Client: The target is a TerB family tellurite resistance protein from Bacteroidota, possibly a single domain. Its largely helical surface mixes charged and hydrophobic side chains. How does a nanobody cover the greasy parts without leaving a buried charge unpaired?

The target sequence: MQNESYHLGLLHFVHLLVTVDGHIDERERAAILAIKKEENISDKVFHDFEMKAESASEPEIYTDGIAYFAAYTDEEKLAAFVHLYKLAEADASITNKEVRFLLYGLKATKISFEDVVLTAGMSGK

The starting nanobody: QVQLVESGGALVQPGGSLRLSCAASGFLFDFDVARWYRQAPGKEREWVAGMAIQEDVKSYEDSVKGRFTISRDDARNTVYLQMNSLKPEDTAVYYCNVKGKDDYWGQGTQVTVSS

Predicted structure:
Amino acid sequence: MQNESYHLGLLHFVHLLVTVDGHIDERERAAILAIKKEENISDKVFHDFEMKAESASEPEIYTDGIAYFAAYTDEEKLAAFVHLYKLAEADASITNKEVRFLLYGLKATKISFEDVVLTAGMSGK
Amino acid sequence: QVQLVESGGALVQPGGSLRLSCAASGFLFDFDVARWYRQAPGKEREWVAGMAIQEDVKSYEDSVKGRFTISRDDARNTVYLQMNSLKPEDTAVYYCNVKGKDDYWGQGTQVTVSS
């Protein structure tokens, strides 16, 4: 998959999680920027998504995000969901139910939520 | 190259129903997402409904939820928008969009809802 497509899918689902209660705090913003740095997401891709997110509704972002993730390999899905799980751990307002909902919205995935949790614990850092 | 041909737009009274069609010249299951947009006079184009084709996951803009249904017929390579309980606010040109490697757009079909 192209790096840009991987980054856009991740940003779509990150956005859905951080806006679930209409609440974005300083820790959530810092976590988003940490993901941007860790994944080496270009300023252009990040800015383009922010522009879309300003005008797009949650349902539009969800449907587009699902379509991006459908093209992921299982390794890419796992890596992306480790980010989402860690984001939910950092914010009590985001529950594992929301992460599970996104994961199990993907039709042909072979990874489980337990795989995500295990992988996140191995990276621990 | 994929061509999209929209049809079904008409003048209809409030509360009426219309079904829009978007026939694709290629196979729909080769694409990632199908969408409907609309543009009212003097307004920016807005997203109305979308479908992740492989997952068959559908979503709708809040003002049309419960009234509009996106669907597809893979044998006919056609995307549909069923519009029920139409309101004057639904008056717009409706555009079909499919995305795979590239984005493809239809020409638009006019829907007018007036008393």

Consultant: Substitutions can show us, with each step compared against the template, the best design so far. All structures and binding effects here are computed, and none is measured. Numbering runs sequentially along each chain, without an antibody scheme. The starting nanobody has no reliable pose, so its contacts are unknown.

Client: Suppose the binder acquires Arg35 to Asp in CDR1, with Gly50 to Ser, Ala52 to Leu and Ser59 to Pro in CDR2. Which way does binding move?

Consultant: Downward, in the prediction. The variant has no reliable pose either, so contacts cannot explain the drop. The starting design remains the template.

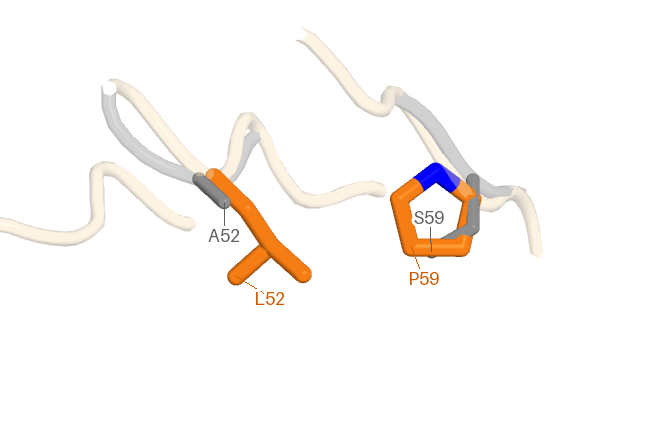
Binder Ser59 to Pro and Ala52 to Leu, with the old binder laid onto the new pose; old side chains are gray, new ones orange and target residues blue, though none is near enough to appear here. Here and below, any dashes link polar atoms that lie close in one sampled model; the text counts only contacts that most of the models share.

Client: Classify Leu28 to Ile in CDR1, Glu55 to Leu and Lys58 to Ile in CDR2, and Lys101 to Ser in CDR3.

Consultant: Predicted to be affinity-reducing. Several charges disappear, but the placement stays uncertain and the cause unclear. We keep the template.

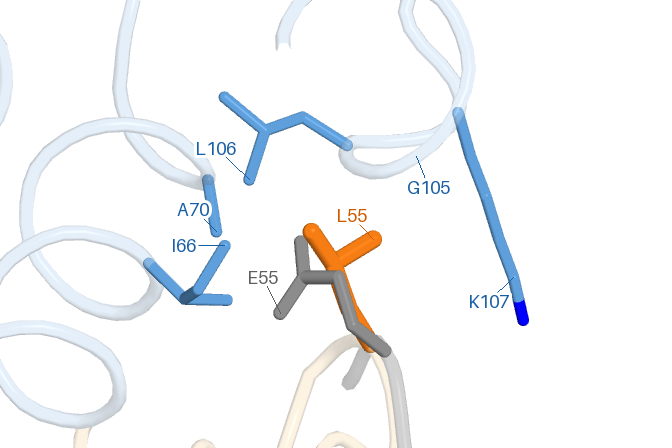
Binder Glu55 to Leu, with target Ile66, Ala70, Gly105, Leu106 and Lys107.

Client: Do Gly50 to Asp and Val57 to Ile, both in CDR2, improve affinity?

Consultant: No, predicted affinity drops. There is still no trustworthy pose to interpret, and neither is kept.

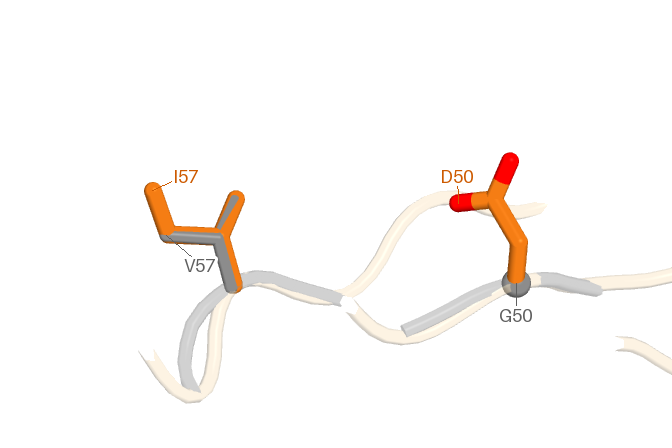
Binder Val57 to Ile and Gly50 to Asp, with the old binder laid onto the new pose and no target residue near enough to draw.

Client: Where would Val33 to Ser and Arg35 to Leu, both in CDR1, take binding?

Consultant: Downward, the model suggests. The binder again finds no definite position, so the reason is unknown and the template stands.

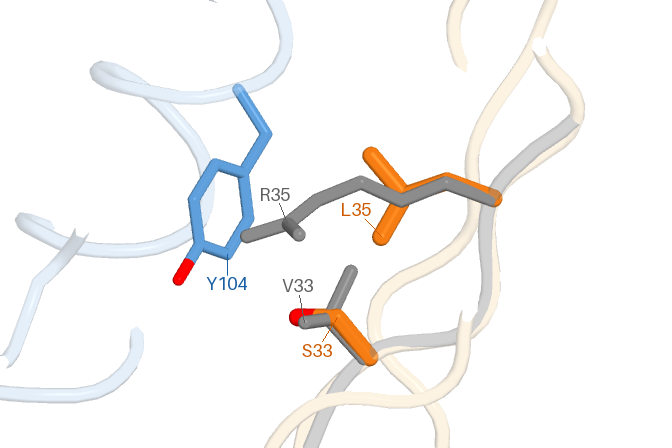
Binder Val33 to Ser and Arg35 to Leu, with the old binder laid onto the new pose and target Tyr104 shown.

Client: How would you class Val33 to Leu, with Gly100 to Lys in CDR3?

Consultant: Affinity-enhancing, as modelled, and this becomes the template. A credible pose emerges, with Leu33 resting against target Thr63, Asp64 and Ala67. Lys100 has no lasting contact. Leucine's longer reach probably helps it cover that helix surface, though the step does not separate the two substitutions.

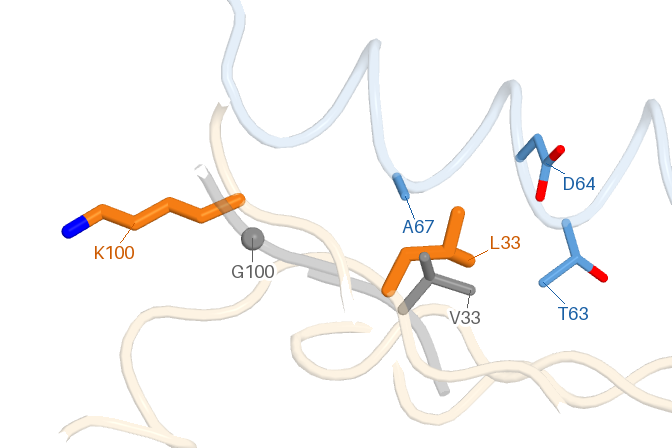
Binder Val33 to Leu and Gly100 to Lys, with target Thr63, Asp64 and Ala67.

Client: Binder Asp32 in CDR1 grazes target Ala67 and Ala71. Ser59 packs against target Pro59 and hydrogen-bonds to its backbone and to Thr63. Do Asp32 to Phe and Ser59 to Val strengthen binding?

Consultant: No, predicted affinity falls sharply, and the pose becomes unreliable. Valine lacks serine's hydroxyl for hydrogen bonding, while phenylalanine may crowd the helix. Either could be responsible, and both are discarded.

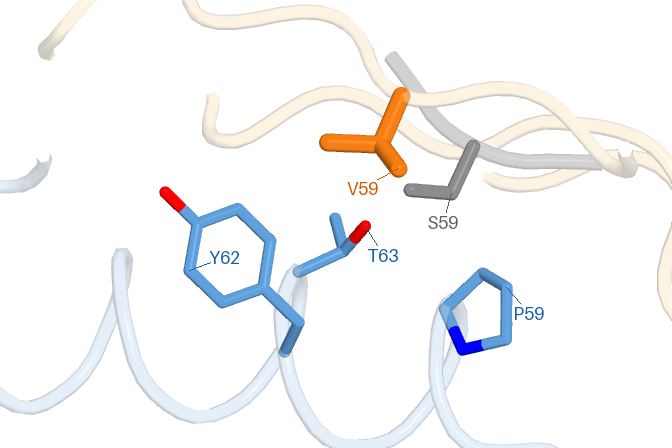
Binder Ser59 to Val, with target Pro59, Tyr62 and Thr63.

Client: Binder Phe31 in CDR1 has no consistent contact, and Glu55 leans on target Ile66. What happens with Phe31 to Tyr and Glu55 to Ala?

Consultant: Computed binding moves upward, and both enter the template. Tyr31 stays off the target and Ala55 only brushes Ile66, but elsewhere binder Tyr37 gains a hydrogen bond to target Glu60. The binder may settle slightly differently, since the substituted residues' own contacts explain little.

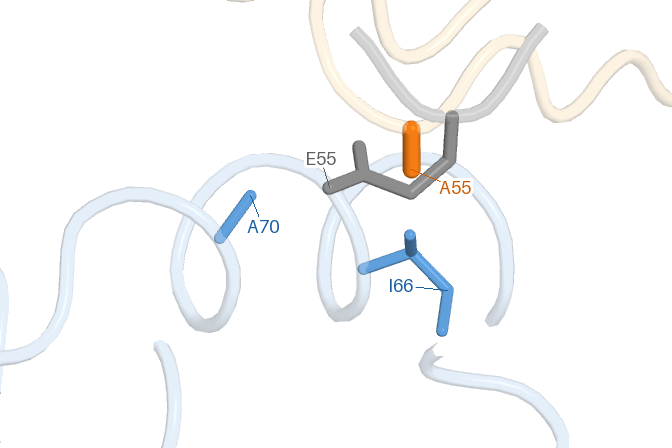
Binder Glu55 to Ala, with target Ile66 and Ala70.

Client: Binder Leu33 now packs against target Asp64 and Ala67, while Ala55 skims Ile66. Classify Leu33 to Ala with Ala55 to Glu.

Consultant: Roughly neutral in the prediction, so the template is unchanged. Ala33 scarcely reaches Ala67. Glu55 lies against target Ile66, Ala70 and Leu106 and makes backbone hydrogen bonds with Lys107, while binder Gln54 gains packing on Ala70. Gains around CDR2 may offset the packing lost at position 33.

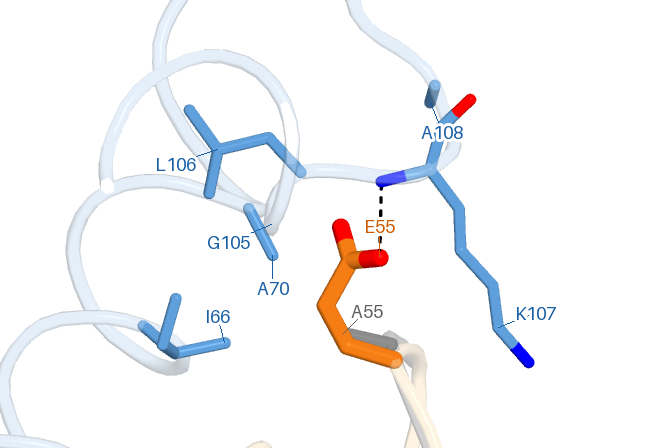
Binder Ala55 to Glu, with target Ile66, Ala70 and Gly105 through Ala108.

Client: With Leu33 still on target Asp64 and Ala67, and binder Lys99 of CDR3 against target Tyr68, do Leu33 to His and Lys99 to Asn improve affinity?

Consultant: No, modelled affinity drops, and neither is kept. His33 hydrogen-bonds to Asp64 and packs against Asp64, Ala67 and Tyr68, but Asn99 loses hold of the target. Asparagine may be too short, or burying polar histidine may cost more than its bond repays.

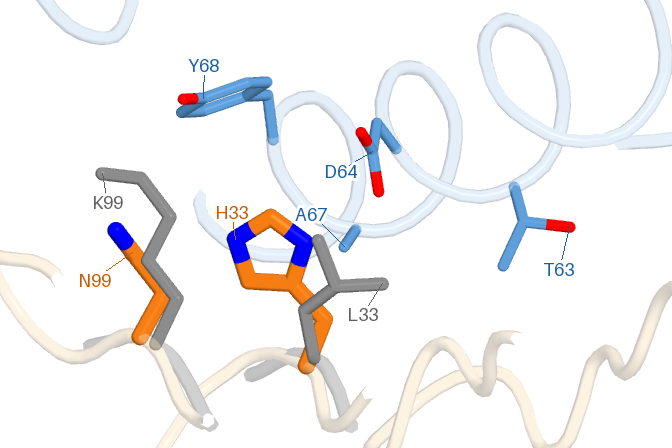
Binder Leu33 to His and Lys99 to Asn, with target Thr63, Asp64, Ala67 and Tyr68.

Client: Binder Ala52 sits against target Ile66 and Ala67, near where Leu33 lies. Which way do Leu33 to Phe and Ala52 to Leu send binding?

Consultant: Steeply downward, by prediction, with no dependable pose left. Both add bulk against the same stretch of helix, which probably lacks the room. The template stays.

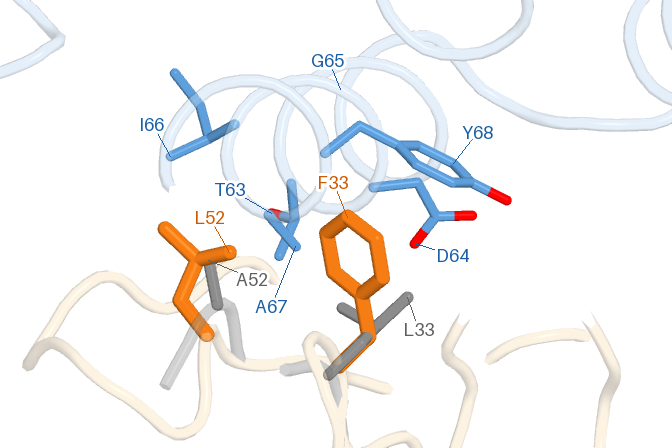
Binder Leu33 to Phe and Ala52 to Leu, laid onto the earlier design's pose, with target Thr63 through Tyr68.

Client: Binder Gln54 in CDR2 just reaches target Ala70, and Lys99 packs on Tyr68. Where do you place Gln54 to Lys with Lys99 to Glu?

Consultant: It is predicted to enhance affinity, and becomes the template. Lys54 still only grazes Ala70, whereas Glu99 hydrogen-bonds to Tyr68. A carboxylate is a good acceptor for a tyrosine hydroxyl, making that the likelier explanation, though it is not tested alone.

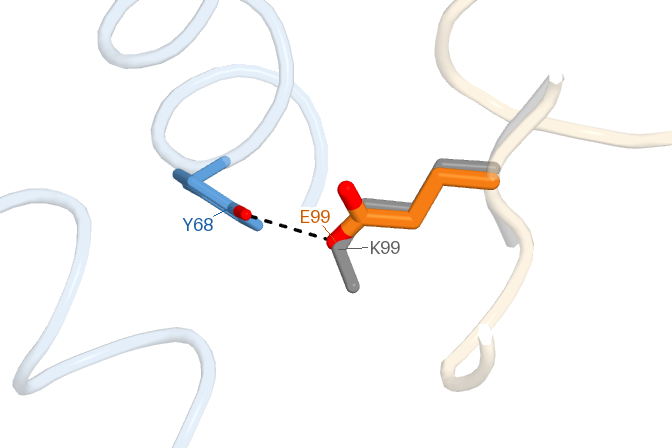
Binder Lys99 to Glu, with target Tyr68.

Client: Binder Leu28 and Phe29 in CDR1 make no regular contact, Ala55 brushes target Ile66, and Lys58 brushes Thr63. Is affinity better with Leu28 to Ile, Phe29 to Ser, Ala55 to Ser and Lys58 to Ile?

Consultant: Yes, predicted affinity improves, and all four join the template. Ser55 packs against target Lys107 and hydrogen-bonds to it through its own backbone. Ile28 and Ser29 stay clear, and Ile58 remains marginal at Thr63. The Lys107 contact plausibly helps, but it may reflect loop positioning more than serine's hydroxyl.

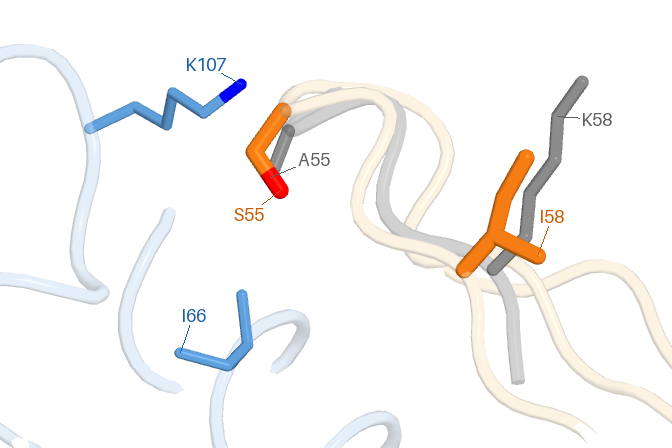
Binder Ala55 to Ser and Lys58 to Ile, with target Ile66 and Lys107.

Client: Binder Asp32 lightly touches target Ala67, and Ala52 packs against Ile66 and Ala67. Suppose we make Asp32 to Trp and Ala52 to Asn?

Consultant: Predicted binding plunges and the pose is no longer credible, so we keep the template. Tryptophan may be too large, and asparagine puts a polar amide against hydrocarbon side chains.

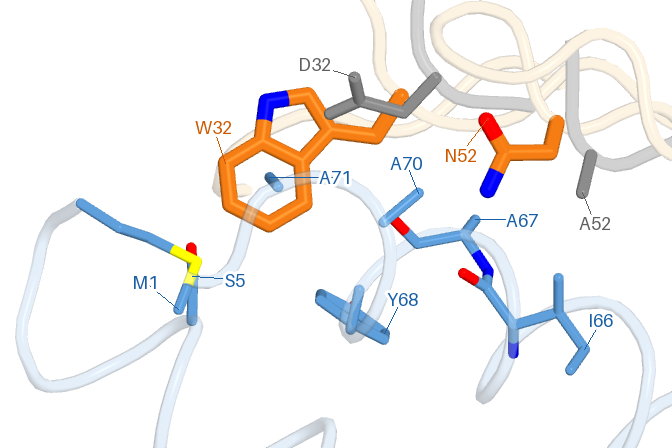
Binder Ala52 to Asn and Asp32 to Trp, with target residues including Ile66, Ala67, Tyr68, Ala70 and Ala71.

Client: Classify Ala52 to Asn, at that same contact, paired with Glu99 to Arg. Binder Glu99 currently packs against and hydrogen-bonds to target Tyr68.

Consultant: Strongly affinity-reducing in the model, with no settled pose, so neither is kept. Asn52 is common to this step and the previous one, which casts suspicion on it. Arginine also cannot accept a hydrogen bond as glutamate does.

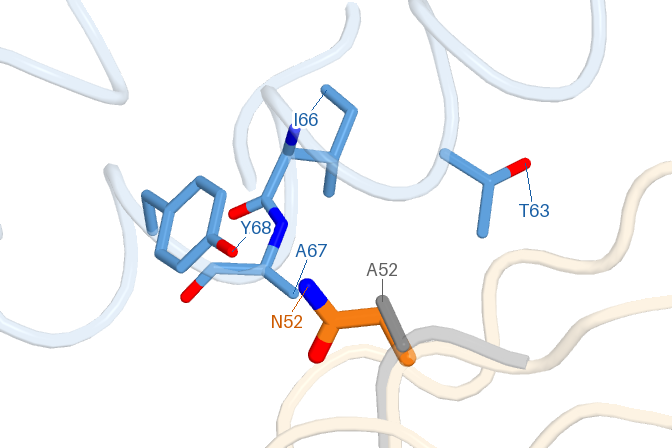
Binder Ala52 to Asn, laid onto the earlier design's pose, with target Thr63, Ile66, Ala67 and Tyr68.

Client: Binder Arg35 forms a salt bridge with target Asp64, though it lies near the like-charged Lys52. Leu33 covers Thr63, Asp64 and Ala67, Ala52 meets Ile66 and Ala67, and Ser55 holds Lys107. Do Leu33 to Pro, Arg35 to Tyr, Ala52 to Pro and Ser55 to Thr help?

Consultant: No, computed affinity drops heavily and no firm pose survives. Tyrosine cannot form the salt bridge, and prolines may distort both loops. The blame cannot be apportioned, and the template stands.

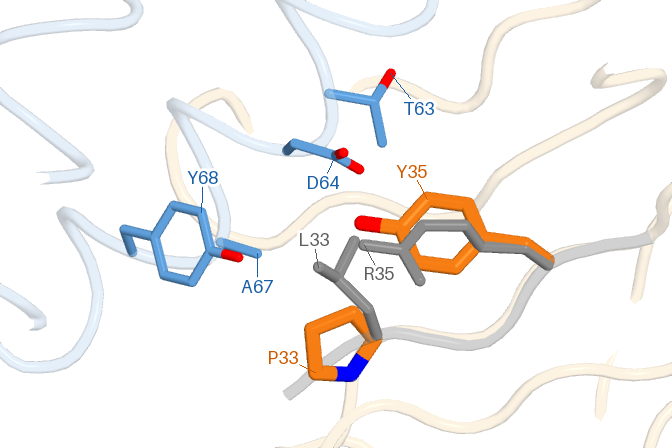
Binder Leu33 to Pro and Arg35 to Tyr, laid onto the earlier design's pose, with target Thr63, Asp64, Ala67 and Tyr68.

Client: Binder Met51 in CDR2 skims target Thr63, next to Ala52 on Ile66 and Ala67. Which direction for Met51 to Gln and Ala52 to Ser?

Consultant: Far downward, the prediction says, with the placement uncertain. Serine is small, so position 52 may be sensitive to polarity as well as bulk. Alternatively, losing methionine may unsettle the loop. Neither is retained.

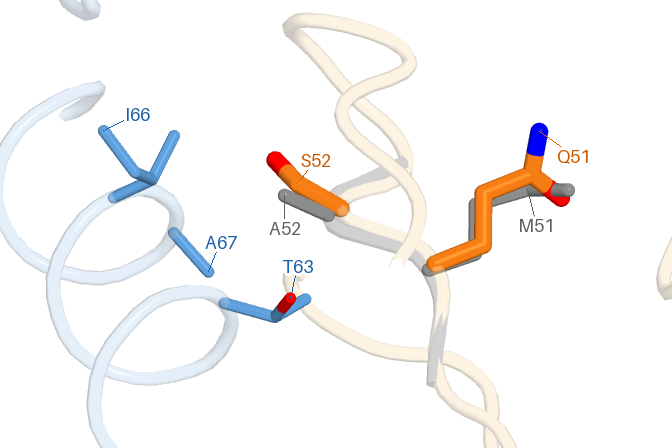
Binder Ala52 to Ser and Met51 to Gln, laid onto the earlier design's pose, with target Thr63, Ile66 and Ala67.

Client: Binder Leu33 lies on target Thr63, Asp64 and Ala67, and Ile58 hardly reaches Thr63. How do you class Leu33 to Arg with Ile58 to Leu?

Consultant: Predicted to reduce affinity greatly, with no reliable pose, so the template stays. Arginine might seem a partner for Asp64, but binder Arg35 already fills that role. A long, charged side chain probably fits badly here, and is a likelier cause than the mild change at position 58.

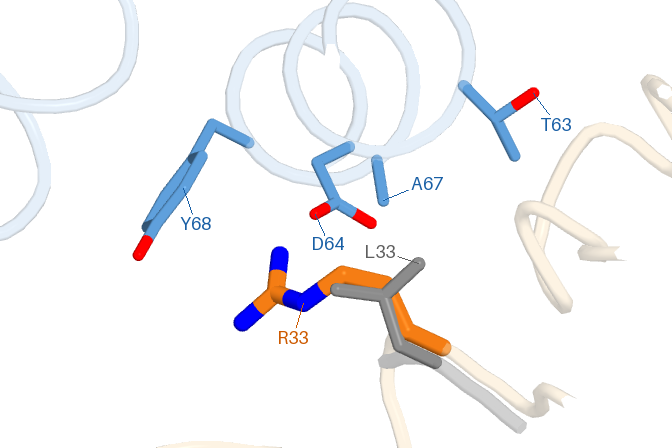
Binder Leu33 to Arg, with target Thr63, Asp64, Ala67 and Tyr68.

Client: Which design is best overall?

Consultant: The template from step 12, which has a confidently modelled interface and is predicted to bind far better than the start. It carries Ile28, Ser29, Tyr31, Leu33, Lys54, Ser55, Ile58, Glu99 and Lys100.

Its sequence: QVQLVESGGALVQPGGSLRLSCAASGFISDYDLARWYRQAPGKEREWVAGMAIKSDVISYEDSVKGRFTISRDDARNTVYLQMNSLKPEDTAVYYCNVEKKDDYWGQGTQVTVSS

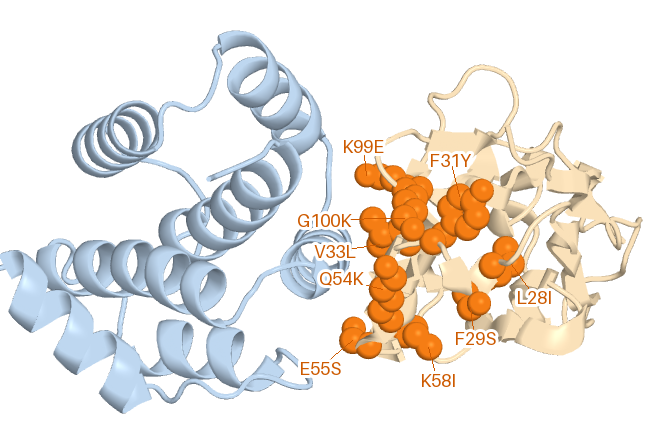
The whole final complex, with the target pale blue, the binder pale orange and side chains that differ from the start as orange spheres.

Client: What does this target want from a binder?

Consultant: The predictions favor a close fit along the target helix from Pro59 to Tyr68. At the center, they favor a medium aliphatic side chain, binder Leu33, over Thr63, Asp64 and Ala67, and a small nonpolar one, Ala52, against Ile66 and Ala67. Binder Val57 adds packing on Tyr62 and Ile66, as does framework Trp47 on Pro59 and Glu60.

Around that core they favor matched polar partners: binder Arg35 for target Asp64, Glu99 for Tyr68, the Ser59 hydroxyl for Thr63, and the backbone at position 55 for Lys107.

They disfavor aromatics at binder position 32; rings or positive charge at 33; larger or polar residues at 52; and giving up the polar partners at 35, 59 and 99. Every step combines substitutions, so each of these preferences is an inference.